# Meeting an acidic loop and a hydrophobic sheet

This site, on a DUF2262 domain-containing protein from an unclassified Lysobacter, sets acidic side chains beside exposed hydrophobic ones. A binder must cover the nonpolar surface without stripping water from carboxylates and leaving them unpartnered. The binder here is an antibody Fv. Nothing was tested at the bench: every structure and every effect on binding is a model's prediction.

Target sequence: MFDGIKRFLFGDKRQITDVVQSDLLGKLTFDDDVEAWESVARIGGEKIKFHIAGDWGKEQVVIGPSPRLIGEAEQLAAHFEEFSGAVREFIEAQMDQTPSLDEWREELRRLKIAQICFFWAERPNDGEIVFSGGAAGRIWACAIKNGKPAPTLSFSS

Starting Fv: VH: EVQLVESGGGLVQPGGSLRLSCAASGFTFGLYTDHWVRQAPGKGLEWVASIKYLTGRTYYADSVKGRFTISADTSKNTAYLQMNSLRAEDTAVYYCARTFYFEDRRYYFDYWGQGTLVTVSS VL: DIQMTQSPSSLSASVGDRVTITCRASQSDDDKFAWYQQKPGKAPKLLIYSATTLQSGVPSRFSGSRSGTDFTLTISSLQPEDFATYYCQQYDDGLWTFGQGTKVEIK

In silico complex, binder last:
């Protein structure tokens, strides 16, 4: 059982559970700026940040991180080696299928999973991956669709 | 690659209404905040309103509360600013901006549109 | 009521000069603070975030520093492309506040 501190959100009538504990994800703490729960877990020697949304559409007095989204993130964490392999294969496929990515091959091979985000309680297998390792302030990301990296790898510059 | 394009500016009488749009394209990352920032002719920058993508929560400067409404249609990657009860002091170039949650960058305006001019004059 | 007091409002300088612009926040104990450059007819451009961190692609002649509630933008050797208006900005609890701006003009 995970007990958290309850508090009111600024400018909202509802309360949130500020902190929730997860055996696999660690301590999930509400981030007022993102308006989602954040944890940092060490998986396979890598530091992975998780963002987990609440179910904001429900009629509840107190909102916590969605149990369905926690469950998906915990499954991903429990099988991280397999997930990481699928992400590696996805990046290689993107390079092979997308000529405009040829100039980024060295950078793409250095990318590491830095953040994993689950936002939609009604679509718990959908989310996003943010990568570290981009040069010159580039942030690489892709979606998660049905638990797998989506077909579009993109960056912001 | 992130591009923001404002539209909907123009001339309007005091007390009138106008709706601005900000169409975004490029990077489709899911956690972001859309903003409107205005600049009166020859003046400085003033933040107006923000909407957070994930929760839909909205934030307004005191100068526009009750008159302006920010909204978003995430399926169209477009934010809107509905401006009602317009006053002469609302005359400005209105910029849209987008903030992504990456690290500690979530408090700043990383990406800006070109701006659209709103003139409130009799 | 967070207010940003930016000084000077304008300055004249020559290429190669060291330029310093200061913003004072009425209250703050964190680094949720940024500097922007704006050229005539253009949108602002983020230069420095988190008080001291250079945005990608910004030349190293730009630097930011903090002492208490005083935030400083320094251009170590002014270049022709640096003649612009500079704004500071702070975030606090759902409010984004800009300074009044500093116009840097060629002498």

Binder residues are marked HC (heavy chain) or LC (light chain) and numbered sequentially along each chain, not by an antibody scheme. Unmarked residues belong to the target.

## CDR-H1 and the acidic loop

Mutant 1 combines HC F29→L and HC G30→I. The phenylalanine rests on E128 and V130, and the glycine backbone hydrogen-bonds to E128. Predicted binding stays put. The leucine meets V130 and A141, while the isoleucine keeps the backbone bond and reaches F119 and W120. Lost contacts, including that of HC F27 with A141, may offset the gains. The starting design stays.

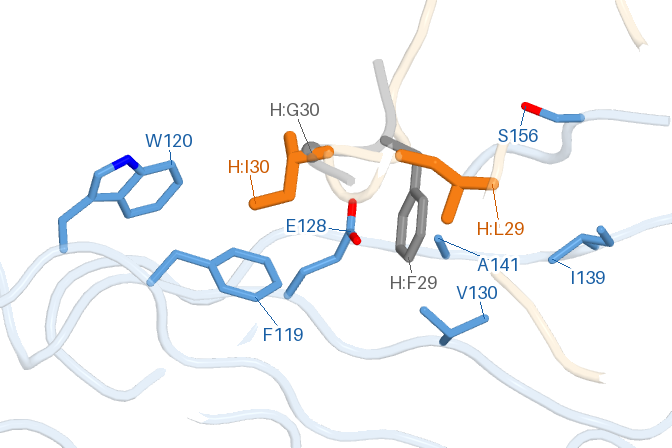
HC F29→L and HC G30→I near F119, W120, E128 and V130, with old side chains gray, new ones orange and target residues blue. Dashes in these pictures mark polar contacts in a single prediction; the text counts only contacts that most of the models share.

Mutant 2 pairs HC R57→K with LC Y91→W. The arginine forms a salt bridge with E35 and a hydrogen bond to the F10 backbone; the tyrosine hydrogen-bonds to D33. The pair appears unfavorable to predicted binding and is dropped. Both replacements only graze their partners. Lysine probably cannot reproduce arginine's spread of hydrogen-bond donors, and tryptophan lacks the hydroxyl, but either could be responsible.

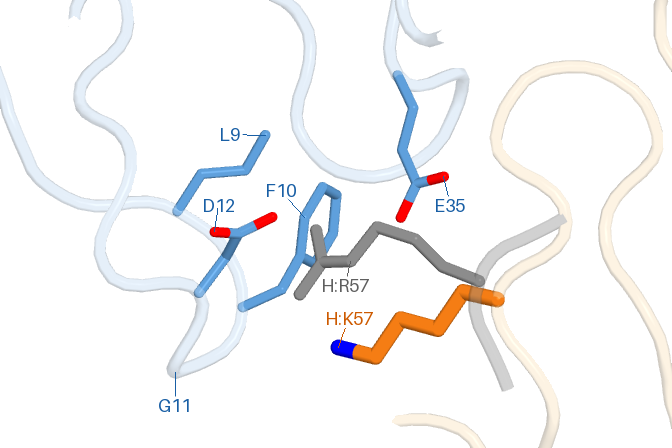
HC R57→K beside F10, D12 and E35.

Mutant 3 makes HC F27→Y, HC F29→Y and HC Y107→W. The first ring lies against A141 and S154 to S156, the second against E128 and V130, and the third hydrogen-bonds to D33. Carrying these, the binder forms a modelled interaction that matches that of the best design so far. The tryptophan keeps the D33 bond, and both tyrosines retain part of the old packing. These aromatic exchanges seem tolerated together, but are not kept.

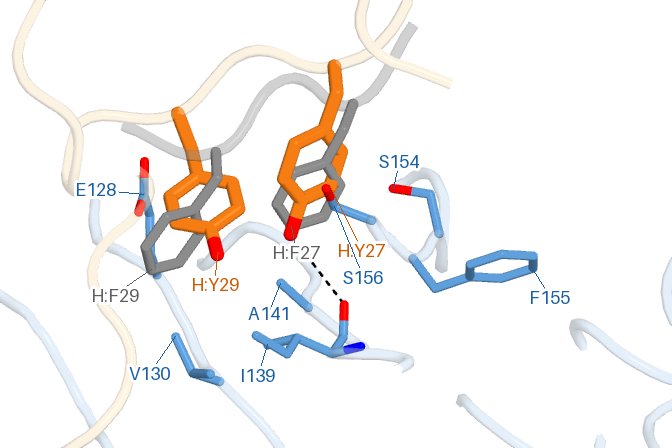
HC F27→Y and HC F29→Y near E128, V130, A141 and F155.

Mutant 4, LC G94→N, changes a CDR-L3 glycine that makes no lasting contact. Once it is made, the predicted interaction is strengthened, and the mutation is carried forward. The asparagine only brushes D32. A polar amide suits this acidic edge and may restrain the loop, but so faint a contact does not explain the gain.

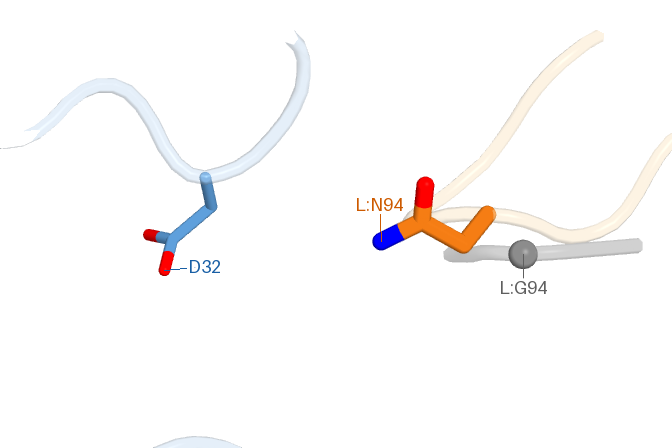
LC G94→N beside D32.

## The sheet and its margins

Mutant 5 joins HC F27→Y to HC F102→M. The first phenylalanine now spans I139, A141 and S154 to S156, and the second covers Q115, V130 and I139. The prediction flags a possible affinity loss, and neither is kept. The tyrosine sits only loosely against the target, and the methionine loses Q115. Poorer coverage of the sheet is a plausible cause, though the tyrosine was tolerated in mutant 3.

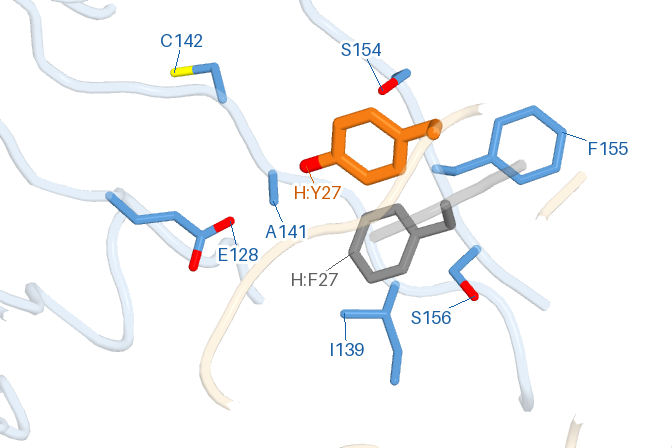
HC F27→Y near I139, A141, S154 and F155.

Mutant 6 introduces HC G30→R, HC Y32→H and HC T33→S. Of the old residues, only the glycine engages the target, through its backbone bond to E128. Should the binder carry all three, its affinity is expected to rise, and this becomes the best design so far. The arginine preserves that bond and lies across F119 and W120, despite the like charge of nearby K145. The other two remain out of contact. The added packing may help, but isoleucine reached the same rings in mutant 1 without a net gain, and no single mutation can take the credit.

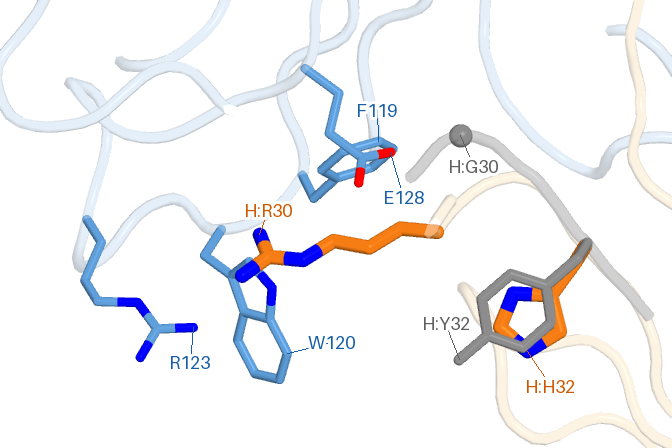
HC G30→R and HC Y32→H near F119, W120 and E128, with the old binder overlaid on the new pose.

Mutant 7 restores two starting residues through HC S33→T and LC N94→G. The serine has no firm contact, and the asparagine skims D32 and E35. Predicted binding goes down, so both reversions are rejected. Neither restored residue holds the target, and the salt bridges from HC R57 to D12 and HC R106 to E38 disappear, although HC K52 gains one to E35. This agrees with mutant 4 in favoring the asparagine, though the threonine may contribute.

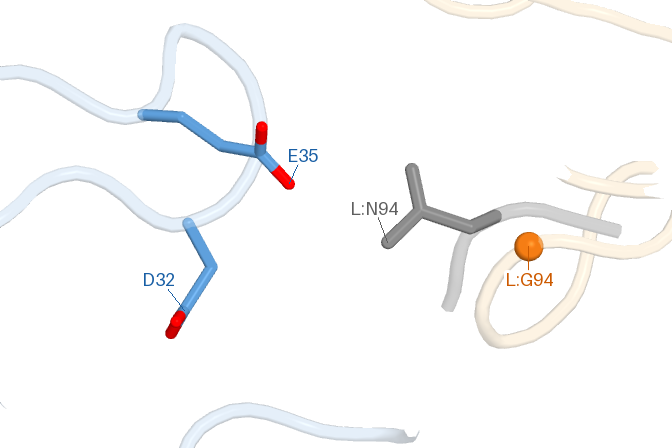
LC N94→G near D32 and E35.

Mutant 8 makes HC F29→L alone, replacing the ring that rests on E128 and V130. In the best design so far, this appears strongly unfavorable to predicted binding, and it is discarded. The leucine retains only E128, the binder moves on the target, and HC F27 loses I139 and S154. The smaller side chain seems to seat the loop poorly here, yet mutant 1 shows that its effect depends on context.

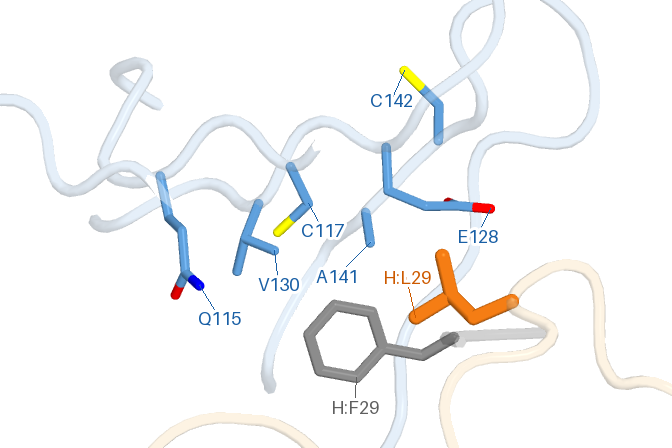
HC F29→L near E128, V130 and A141.

## CDR-H3 and the surrounding loops

Mutant 9 combines HC F100→R and HC Y101→R. The phenylalanine touches I139, while the tyrosine contacts D33 and V34 and hydrogen-bonds to the D33 backbone. Carrying both, the binder forms a far weaker modelled interaction, and the pair is dropped. HC R100 hydrogen-bonds to S156 and S157, and HC R101 forms a salt bridge with E128, but the binder is displaced and HC F27 loses much of its packing. New polar bonds apparently cannot repay the lost hydrophobic fit.

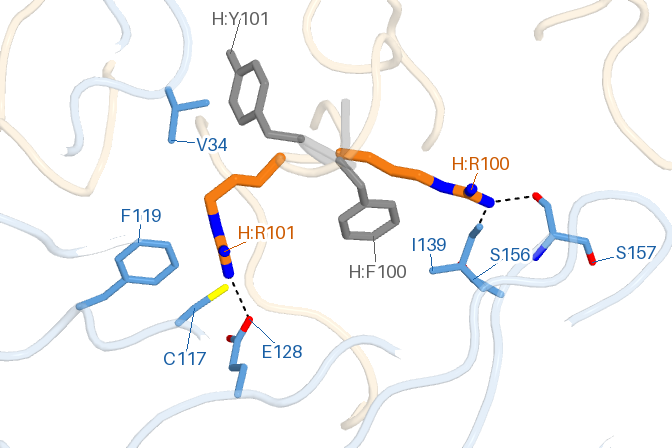
HC F100→R and HC Y101→R near V34, E128, I139 and S157.

Mutant 10, LC D30→S, removes a charge from a CDR-L1 position without stable target contact. With it, the predicted interaction is preserved. The serine makes no contact either, so the position is probably too remote for its charge to matter. The aspartate stays.

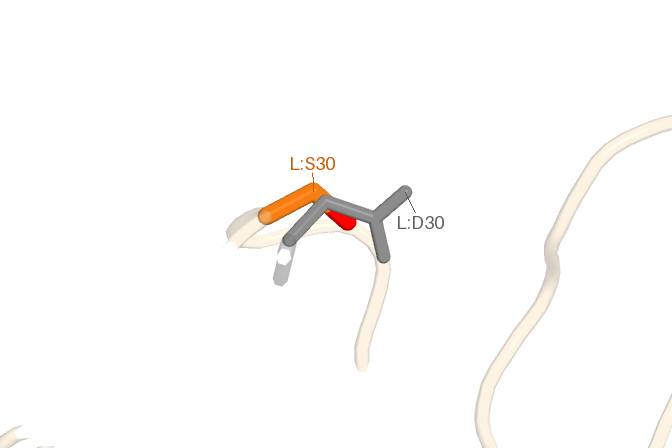
LC D30→S, with no target residue near enough to draw.

Mutant 11 couples HC F29→L with HC D110→Q. The phenylalanine lies on E128 and V130, and the aspartate does not engage the target. The prediction flags a possible affinity gain, and both are carried forward. The leucine now contacts E128, V130 and I139, and HC F102 extends to A114. Only the glutamine, itself out of contact, separates this design from mutant 8, so it makes the difference when the leucine is present. Removing a charge at the base of CDR-H3 may let the loops settle differently; its effect alone is untested.

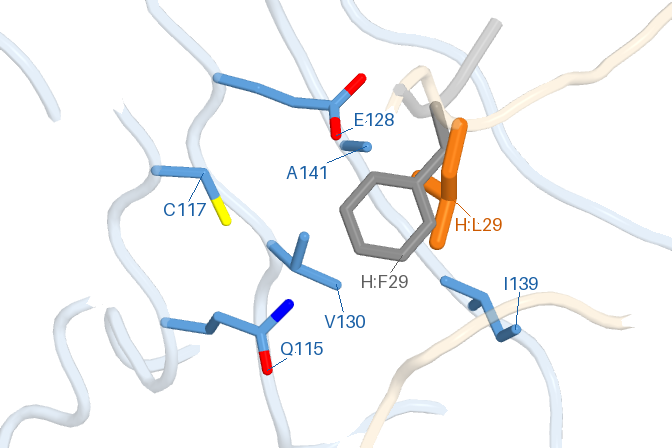
HC F29→L near E128, V130 and I139.

Mutant 12 makes HC L31→F, HC R57→I and HC F102→W. The leucine nestles among V34, H51 and F119; the arginine bridges to D12 and E35; the phenylalanine covers A114, Q115, V130 and I139. Should the binder carry these, its affinity is expected to fall, and none is kept. The binder changes position, HC F31 loses its hold, HC I57 can form no salt bridges, and HC W102 keeps only V130 and I139. Excess bulk and lost charge pairing are both plausible causes.

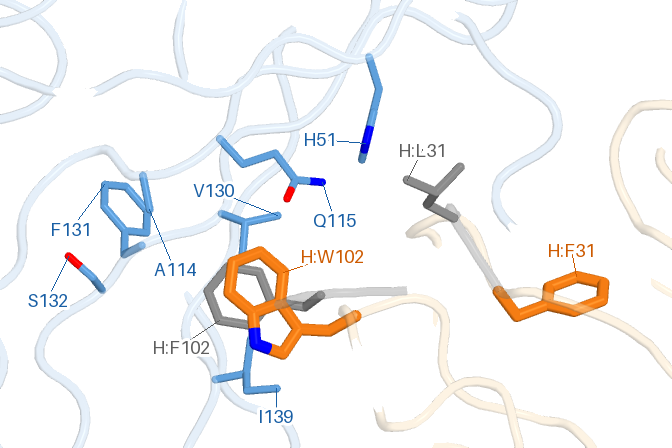
HC L31→F and HC F102→W near H51, Q115, V130 and I139.

Mutant 13 pairs HC Y101→V with HC F102→V. The tyrosine touches V34 and hydrogen-bonds to the D33 backbone and, through its own backbone, to Q115. The phenylalanine spans A114, Q115, V130 and I139. Predicted binding goes down, and the rings are retained. The valines keep V34, V130, I139 and the backbone bond, but lose the D33 bond and the packing against A114 and Q115. They are probably too short.

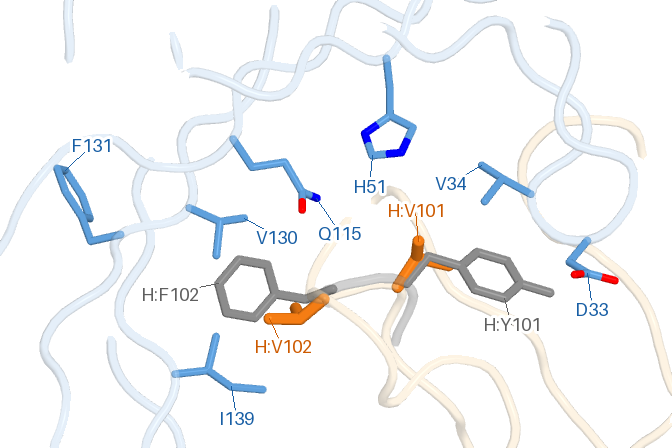
HC Y101→V and HC F102→V near D33, V34, Q115 and V130.

Mutant 14, HC E103→G, removes a side chain that only grazes Q115 and S132. It appears strongly unfavorable to predicted binding and is rejected. The glycine makes no contact, but that small loss does not account for the result. Added flexibility may unsettle CDR-H3 next to HC F102.

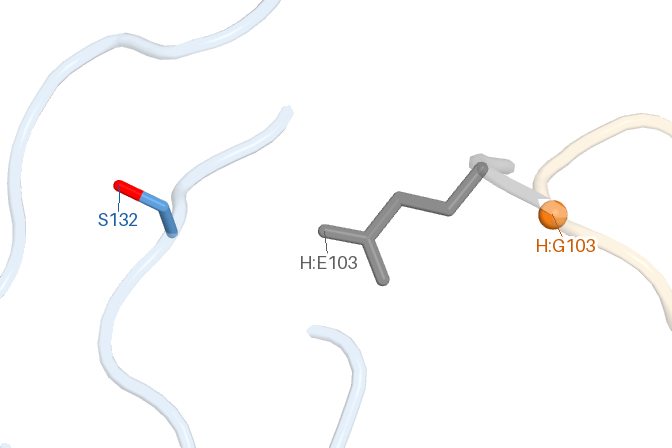
HC E103→G beside S132.

## What the site asks of a binder

The best design overall is mutant 11, predicted to bind far better than the start, with a confidently modelled interface. It carries HC F29→L, HC G30→R, HC Y32→H, HC T33→S, HC D110→Q and LC G94→N.

Final Fv: VH: EVQLVESGGGLVQPGGSLRLSCAASGFTLRLHSDHWVRQAPGKGLEWVASIKYLTGRTYYADSVKGRFTISADTSKNTAYLQMNSLRAEDTAVYYCARTFYFEDRRYYFQYWGQGTLVTVSS VL: DIQMTQSPSSLSASVGDRVTITCRASQSDDDKFAWYQQKPGKAPKLLIYSATTLQSGVPSRFSGSRSGTDFTLTISSLQPEDFATYYCQQYDDNLWTFGQGTKVEIK

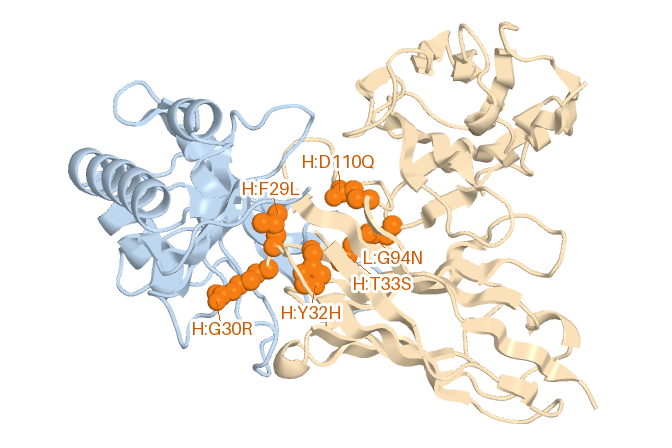
The final complex, with the target pale blue, the binder pale orange and side chains that differ from the start as orange spheres.

The predictions favor aromatic side chains at HC 27 and HC 100 to 102, covering V34, V130, I139 and A141, with HC L31 against H51 and F119. At the acidic surface they favor positive charges and hydrogen-bond donors: HC K52 and HC R57 for E35, HC R106 for D31 and E38, and LC Y91 for D33.

At the margins, they favor asparagine at LC 94, the grouping of HC R30, HC H32 and HC S33, and HC L29 accompanied by HC Q110. They disfavor glycine at HC 103 and, on the evidence of combined mutations, replacing HC R57 or exchanging the CDR-H3 rings for charged or short side chains.